The target was a DUF2288 family protein from Gammaproteobacteria.

Target sequence: MTDDLSQLIAEEKAKILAQTALIDWPALEKFYAQGKIILVDQSVNLVDVAYHLTLNNDDVIEQLISAELLTREFNPQAKRWHETQQQVWCVVIKPWVLVQATKD

Starting nanobody, numbered sequentially along the chain: EVQLQESGGGLVQAGGSLRLSCAASGRSIRAYLMGWFRQAPGKEREFVAEISPKGSSTYYADSVKGRFTISRDNAKNTVYLQMNSLKPEDTAVYYCAARSMTRPEYKYWGQGTQVTVSS

Co-folded model of the target and the binder:
Amino acid sequence: MTDDLSQLIAEEKAKILAQTALIDWPALEKFYAQGKIILVDQSVNLVDVAYHLTLNNDDVIEQLISAELLTREFNPQAKRWHETQQQVWCVVIKPWVLVQATKD
Amino acid sequence: EVQLQESGGGLVQAGGSLRLSCAASGRSIRAYLMGWFRQAPGKEREFVAEISPKGSSTYYADSVKGRFTISRDNAKNTVYLQMNSLKPEDTAVYYCAARSMTRPEYKYWGQGTQVTVSS
Repeated sequence: MTDDLSQLIAEEKAKILAQTALIDWPALEKFYAQGKIILVDQSVNLVDVAYHLTLNNDDVIEQLISAELLTREFNPQAKRWHETQQQVWCVVIKPWVLVQATKD
Repeated sequence: EVQLQESGGGLVQAGGSLRLSCAASGRSIRAYLMGWFRQAPGKEREFVAEISPKGSSTYYADSVKGRFTISRDNAKNTVYLQMNSLKPEDTAVYYCAARSMTRPEYKYWGQGTQVTVSS
């Protein structure tokens, strides 16, 4: 029974991963201006965060925000990404757009 | 669980100023958008102001723009509403409230503090 649930979770995460793409930041700037972008810190798994959003798991999301691992407010970073034409990892979990900086 | 407690209400003459405070306990407010609402006798509760978790964005009802300023001090777990150029129409019970950045509805509410503006 628990193996079936674990497999279903892994399958949902695989679907999210398949929808994750590298996008040039300027293509996303309009969504940032609309307040729809969530920046995910590089220390957490982007797909895991997206999965919790699909579940509306408010407690987990609030914990990540309190730990400063998620934010919608990153004007200095967004300005730098505009200037450098940064590519970011991106996945859409409506109405949100999750982004994460690429690793060096 | 966030528990919210407003203070700083009172009686003030028109044209005066008042500063409301909202002390939070139970959990840090740094994860939440914080808002002020007010309810006058016989009227529905209305939005007054909102501030984002880091304070980079603020929003105001048209009726208070330019006169009221929302602010927060996350280290003190406190939200403020500075109310200047008060009018009799500002008379209401003022409520502090909190919501998650991913949800439009306010989940946590204070008990309110009365503000009365005399002419």

All structures and effects on binding were computed rather than measured.

In round 1, T102A+R103Y was checked in silico and looked like a large downgrade. In the binder's CDR3, T102 had rested against target W96, while R103 had only grazed target N56 and D58. The variant could not be placed reliably, and the effects of the shorter side chain and the lost charge could not be separated.

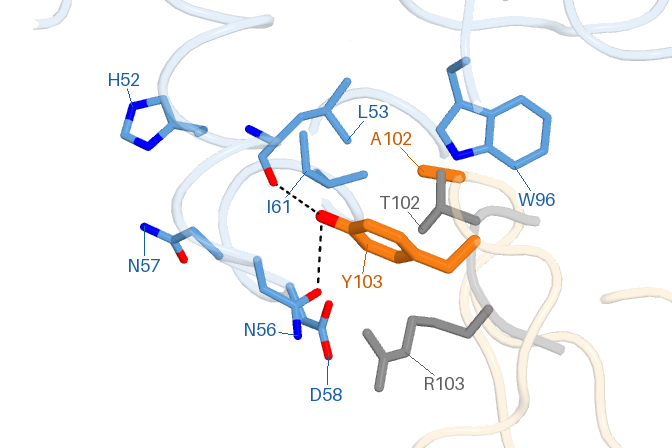
T102A+R103Y near target N56, D58 and W96, with old side chains in gray, new ones in orange and target residues in blue. Dashes in these pictures mark polar contacts in a single prediction; the text follows the consensus of the predictions, so the two can differ.

Owing to S56H+S100D in round 2, the modelled complex weakened sharply. S56 in CDR2 had hydrogen-bonded to target E73, and S100 in CDR3 had lain at the edge of target E62. No dependable binding mode emerged. Histidine may have crowded E73, or aspartate may have repelled E62.

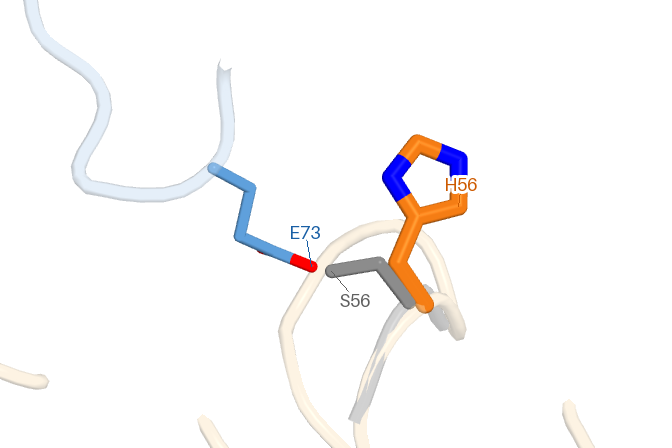
S56H beside target E73, with the variant laid onto the earlier design's pose.

Under Y32P in round 3, predicted affinity fell steeply. The binder's Y32, in CDR1, had lain against and hydrogen-bonded to E62 on a target helix. Proline offers neither ring face nor hydroxyl of that kind and restricts the backbone, which may explain why the variant's position was uncertain.

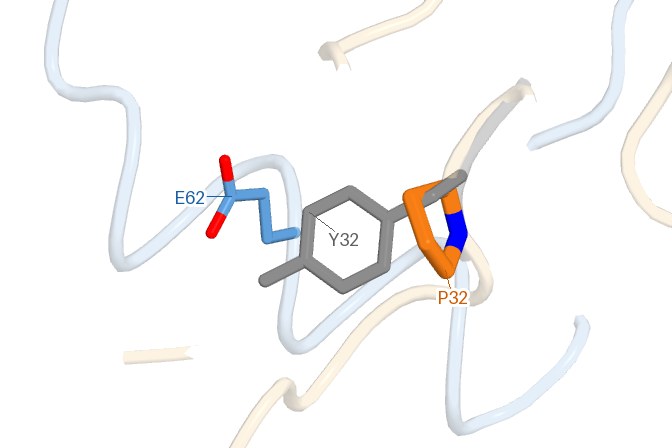
Y32P beside target E62, with the variant overlaid on the earlier design's pose.

Round 4 evaluated R103L, which was predicted to bind far more weakly than the best design so far, still the starting nanobody. The arginine's slight contacts with target N56 and D58 did not explain the loss of a well-defined complex. Its positive charge may have mattered near this acidic surface.

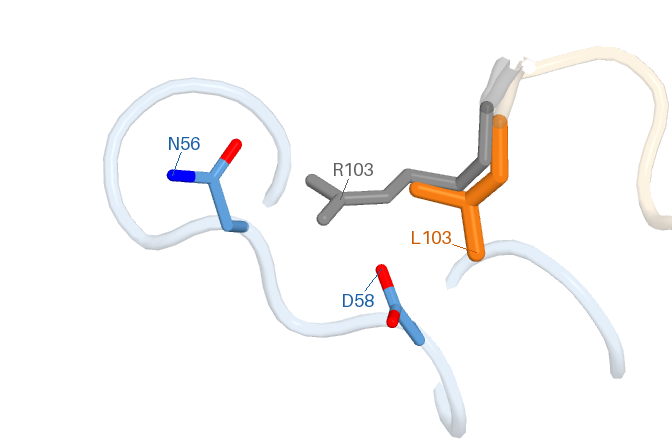
R103L near target N56 and D58.

With S57G+T102I in place in round 5, predicted binding was about the same. Binder position 57 remained marginal to target E73, while I102 reached target I61 as well as W96. That extra packing may have been offset, since binder R30 lost its hydrogen bond to the target's S66 backbone and binder M101 lost contact with target I38. Neither change was kept.

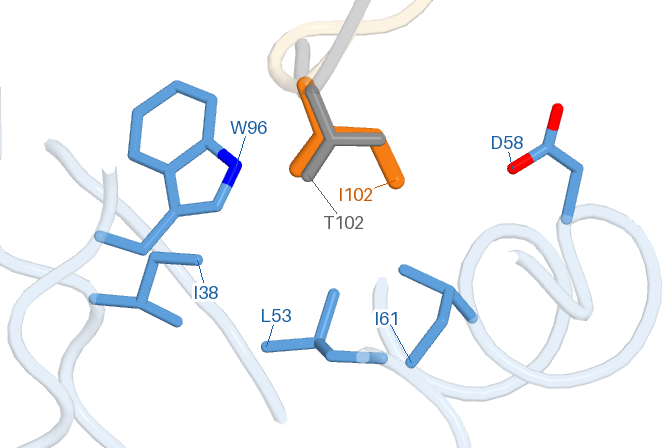
T102I among target I38, L53, D58, I61 and W96.

The computed binding call for R30K+T102V in round 6 was a gain. K30 in CDR1 preserved the arginine's packing on target S66 and its hydrogen bond to that backbone. V102 added target I61 to the W96 contact, although binder M101 again lost I38. Valine is a nonpolar match for threonine's shape and plausibly suited this hydrophobic patch, but neither change was tested alone. Both were carried forward.

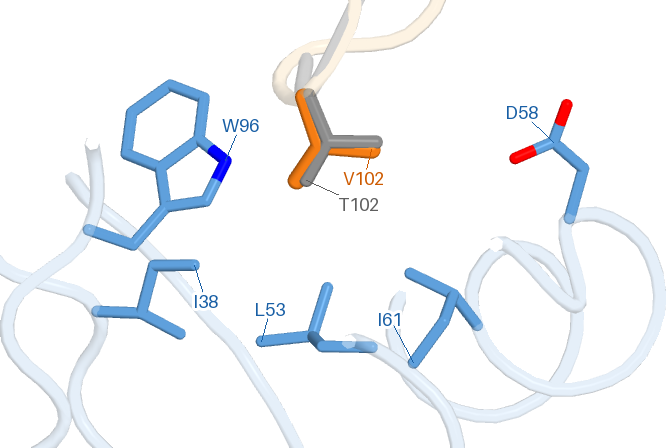
T102V among target I38, L53, D58, I61 and W96.

Checked in silico in round 7, Y32F+G55L looked like a major downgrade. Phenylalanine removed the hydroxyl available for bonding to target E62. Leucine added bulk in CDR2, where G55 had just brushed target E73. Either could have left the variant without a credible binding position.

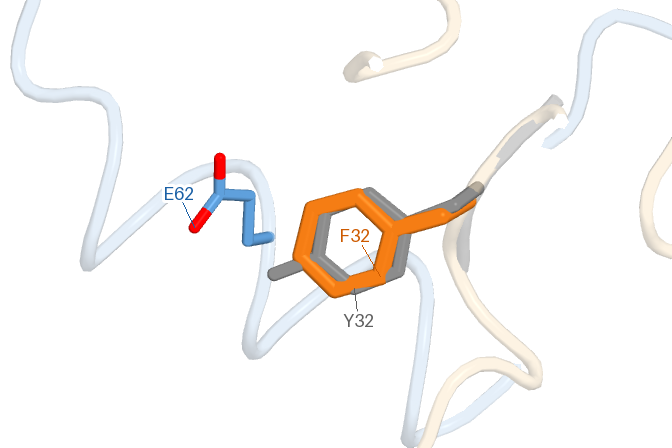
Y32F beside target E62.

Owing to S52R+S56R in round 8, the predicted complex became much weaker. Both binder serines had hydrogen-bonded to E73 in a target loop, and the arginine variant found no clear fit. Although arginine complements glutamate in charge, the site seemed to suit short hydrogen-bonding side chains better.

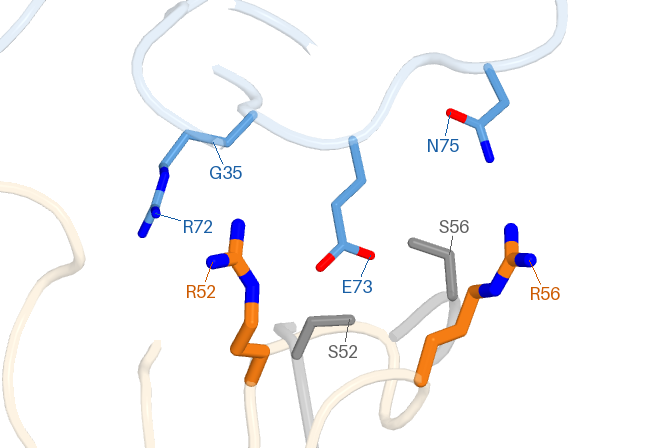
S52R+S56R near target R72, E73 and N75.

Under M101F in round 9, computed affinity went down. M101 in CDR3 had packed against target I65, L70, T71 and R72 and made a backbone hydrogen bond to R72. Phenylalanine kept the packing and added target I38, but lost that bond. Elsewhere, binder K30 moved from target S66 to E68, and binder K107 gained a salt bridge with target E62. The rigid ring may have shifted the binder where flexible methionine had fitted.

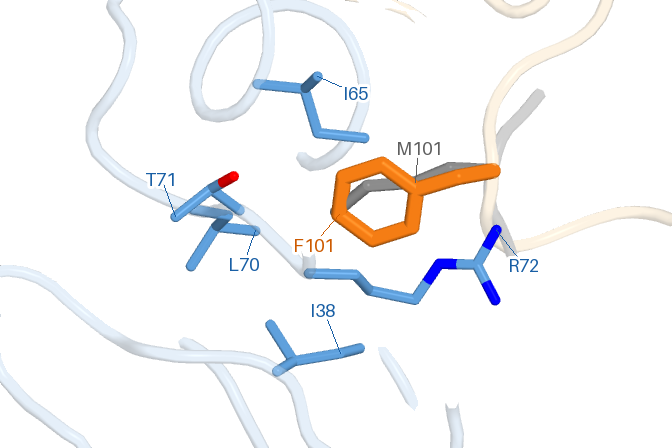
M101F among target I38, I65, L70, T71 and R72.

Round 10 evaluated K30R+S52A, and this binder was expected to bind much more weakly than the best design so far. Its placement was unresolved. K30 had bonded to the target's S66 backbone, but so had arginine in the starting design. Suspicion therefore fell mainly on S52A, which removed a hydroxyl at target E73.

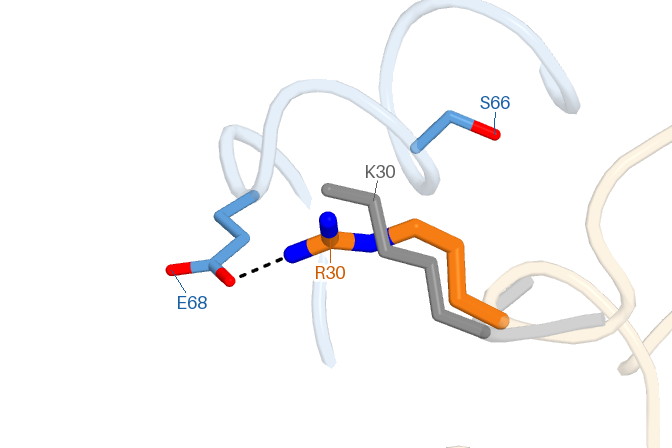
K30R near target S66 and E68.

With K30R+V102I in place in round 11, modelled binding was weaker. R30 still touched target S66 but exchanged the hydrogen bond to its backbone for a salt bridge with target E68. I102 added target L53 to I61 and W96. As in round 5, isoleucine at 102 coincided with loss of the S66 bond, suggesting that added packing did not make up for it.

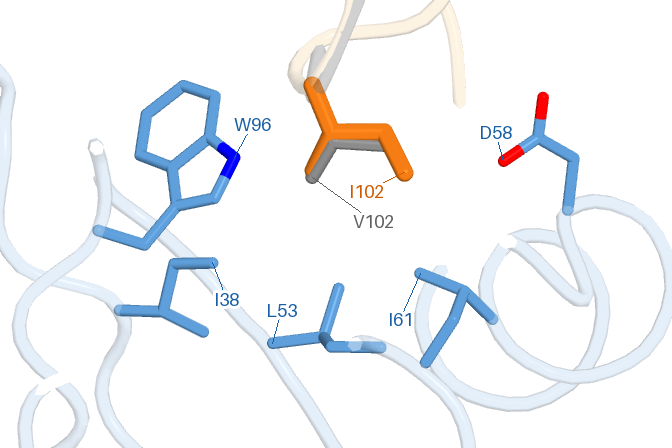
V102I among target I38, L53, D58, I61 and W96.

For P53V in round 12, the predicted binding call was a gain. The CDR2 proline had made little contact with target E73, whereas V53 formed a backbone hydrogen bond to it. Binder A31 also gained packing against target E62. Proline lacks a backbone NH, so supplying that donor probably helped. The change was retained.

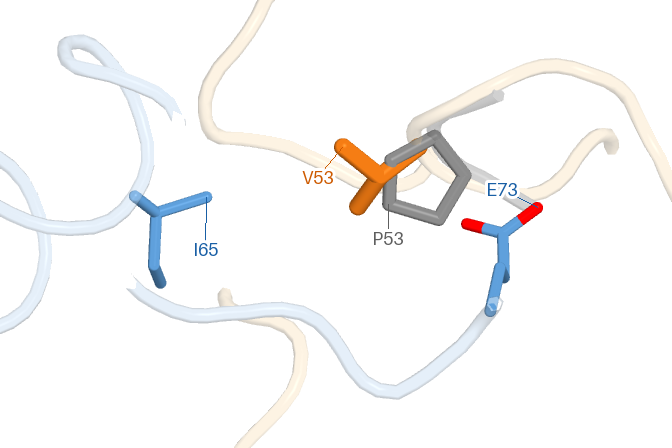
P53V near target I65 and E73.

In round 13, K54R+R103S was checked in silico and appeared to be a severe downgrade. Binder K54 had packed against target T71 and E73, with a backbone hydrogen bond to the latter. By this stage, binder R103 lay against and hydrogen-bonded to target N56 and formed a salt bridge with target D58. The variant had no trustworthy orientation. Serine could not supply that salt bridge, though K54R may also have contributed.

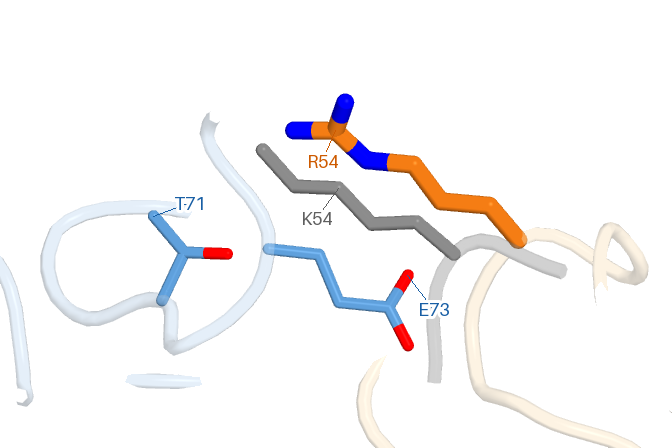
K54R near target T71 and E73.

Owing to V53W in round 14, the computed complex weakened greatly. Tryptophan has the same backbone NH that valine had offered target E73, yet the variant could not be positioned with confidence. Its large ring probably did not fit so close to the target.

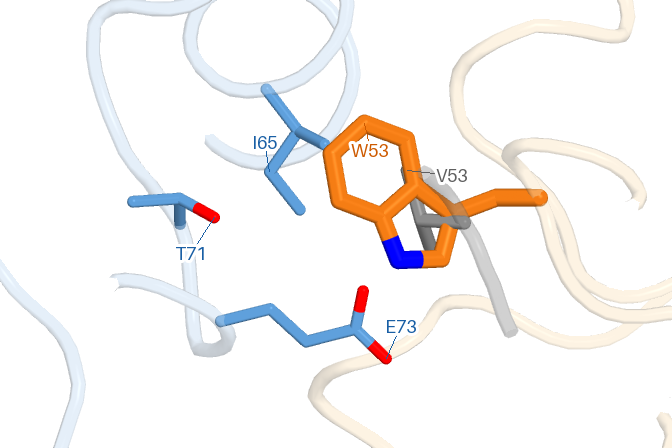
V53W near target I65, T71 and E73.

Under S56F+R103Q in round 15, predicted affinity dropped heavily, and no convincing complex was found. Phenylalanine removed the binder's S56 hydroxyl at target E73. Glutamine could still form hydrogen bonds but lacked arginine's charge for target D58. Either loss could have been responsible.

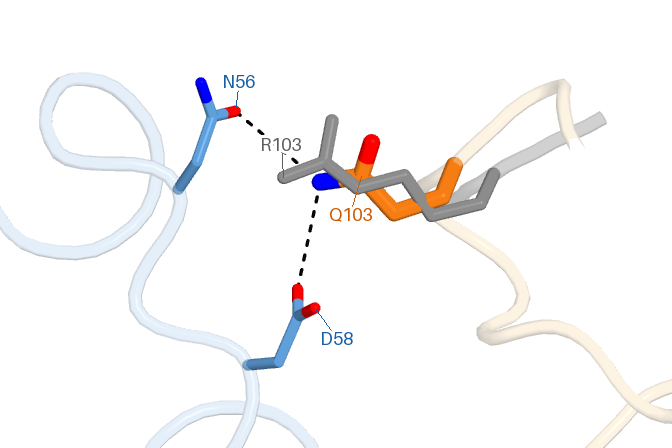
R103Q near target N56 and D58.

Round 16 evaluated S56T+S57Y, which was predicted to bind more strongly than the best design so far. T56 kept serine's backbone and side-chain hydrogen bonding to target E73 and added packing against it. Y57 also rested on E73, which S57 had only skimmed. Together they appeared to enclose the glutamate more fully while preserving its polar partners, and both were kept.

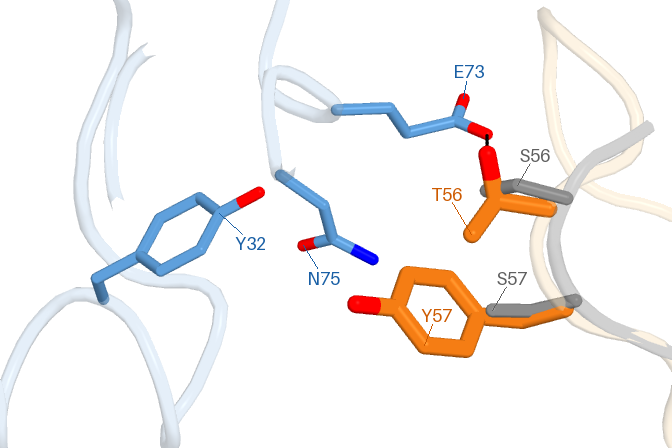
S56T+S57Y near target Y32, E73 and N75.

The best design overall carried R30K+P53V+S56T+S57Y+T102V. It was predicted to bind far better than the starting nanobody, and its interface was modelled with confidence.

Final sequence: EVQLQESGGGLVQAGGSLRLSCAASGRSIKAYLMGWFRQAPGKEREFVAEISVKGTYTYYADSVKGRFTISRDNAKNTVYLQMNSLKPEDTAVYYCAARSMVRPEYKYWGQGTQVTVSS

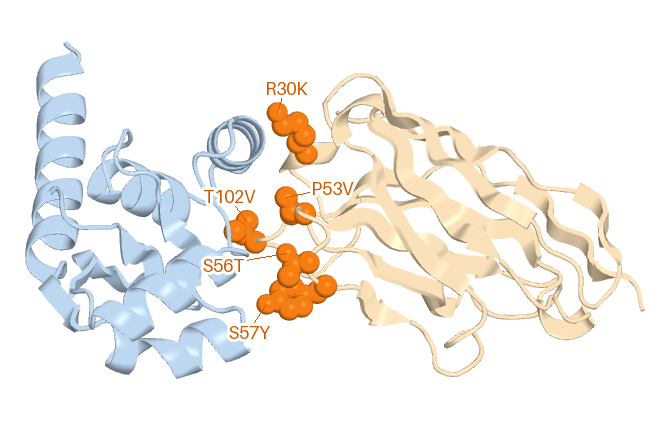
The whole final complex, with the target in pale blue, the binder in pale orange and side chains that differ from the start as orange spheres.

The predictions favored a CDR2 that surrounded target E73, with small hydroxyl side chains at binder positions 52 and 56, valine and its backbone NH at 53, lysine at 54 and tyrosine at 57. In CDR1, the preferred designs kept binder Y32 bonded to target E62 and binder R27 paired with target D59 and E62, with lysine at 30 reaching the target's S66 backbone and E68.

In CDR3, the predictions favored flexible methionine at 101, packed against target I38, I65 and L70 to R72 and bonded through the backbone to R72. They also favored compact, nonpolar valine at 102 against target I61 and W96, and arginine at 103 for target N56 and D58. They disfavored proline at 32, phenylalanine at 101, tryptophan at 53 and every variant lacking R103. Large residues at 52, 55 or 56 and phenylalanine at 32 also appeared only in designs predicted to be much weaker, although each was tested alongside another change.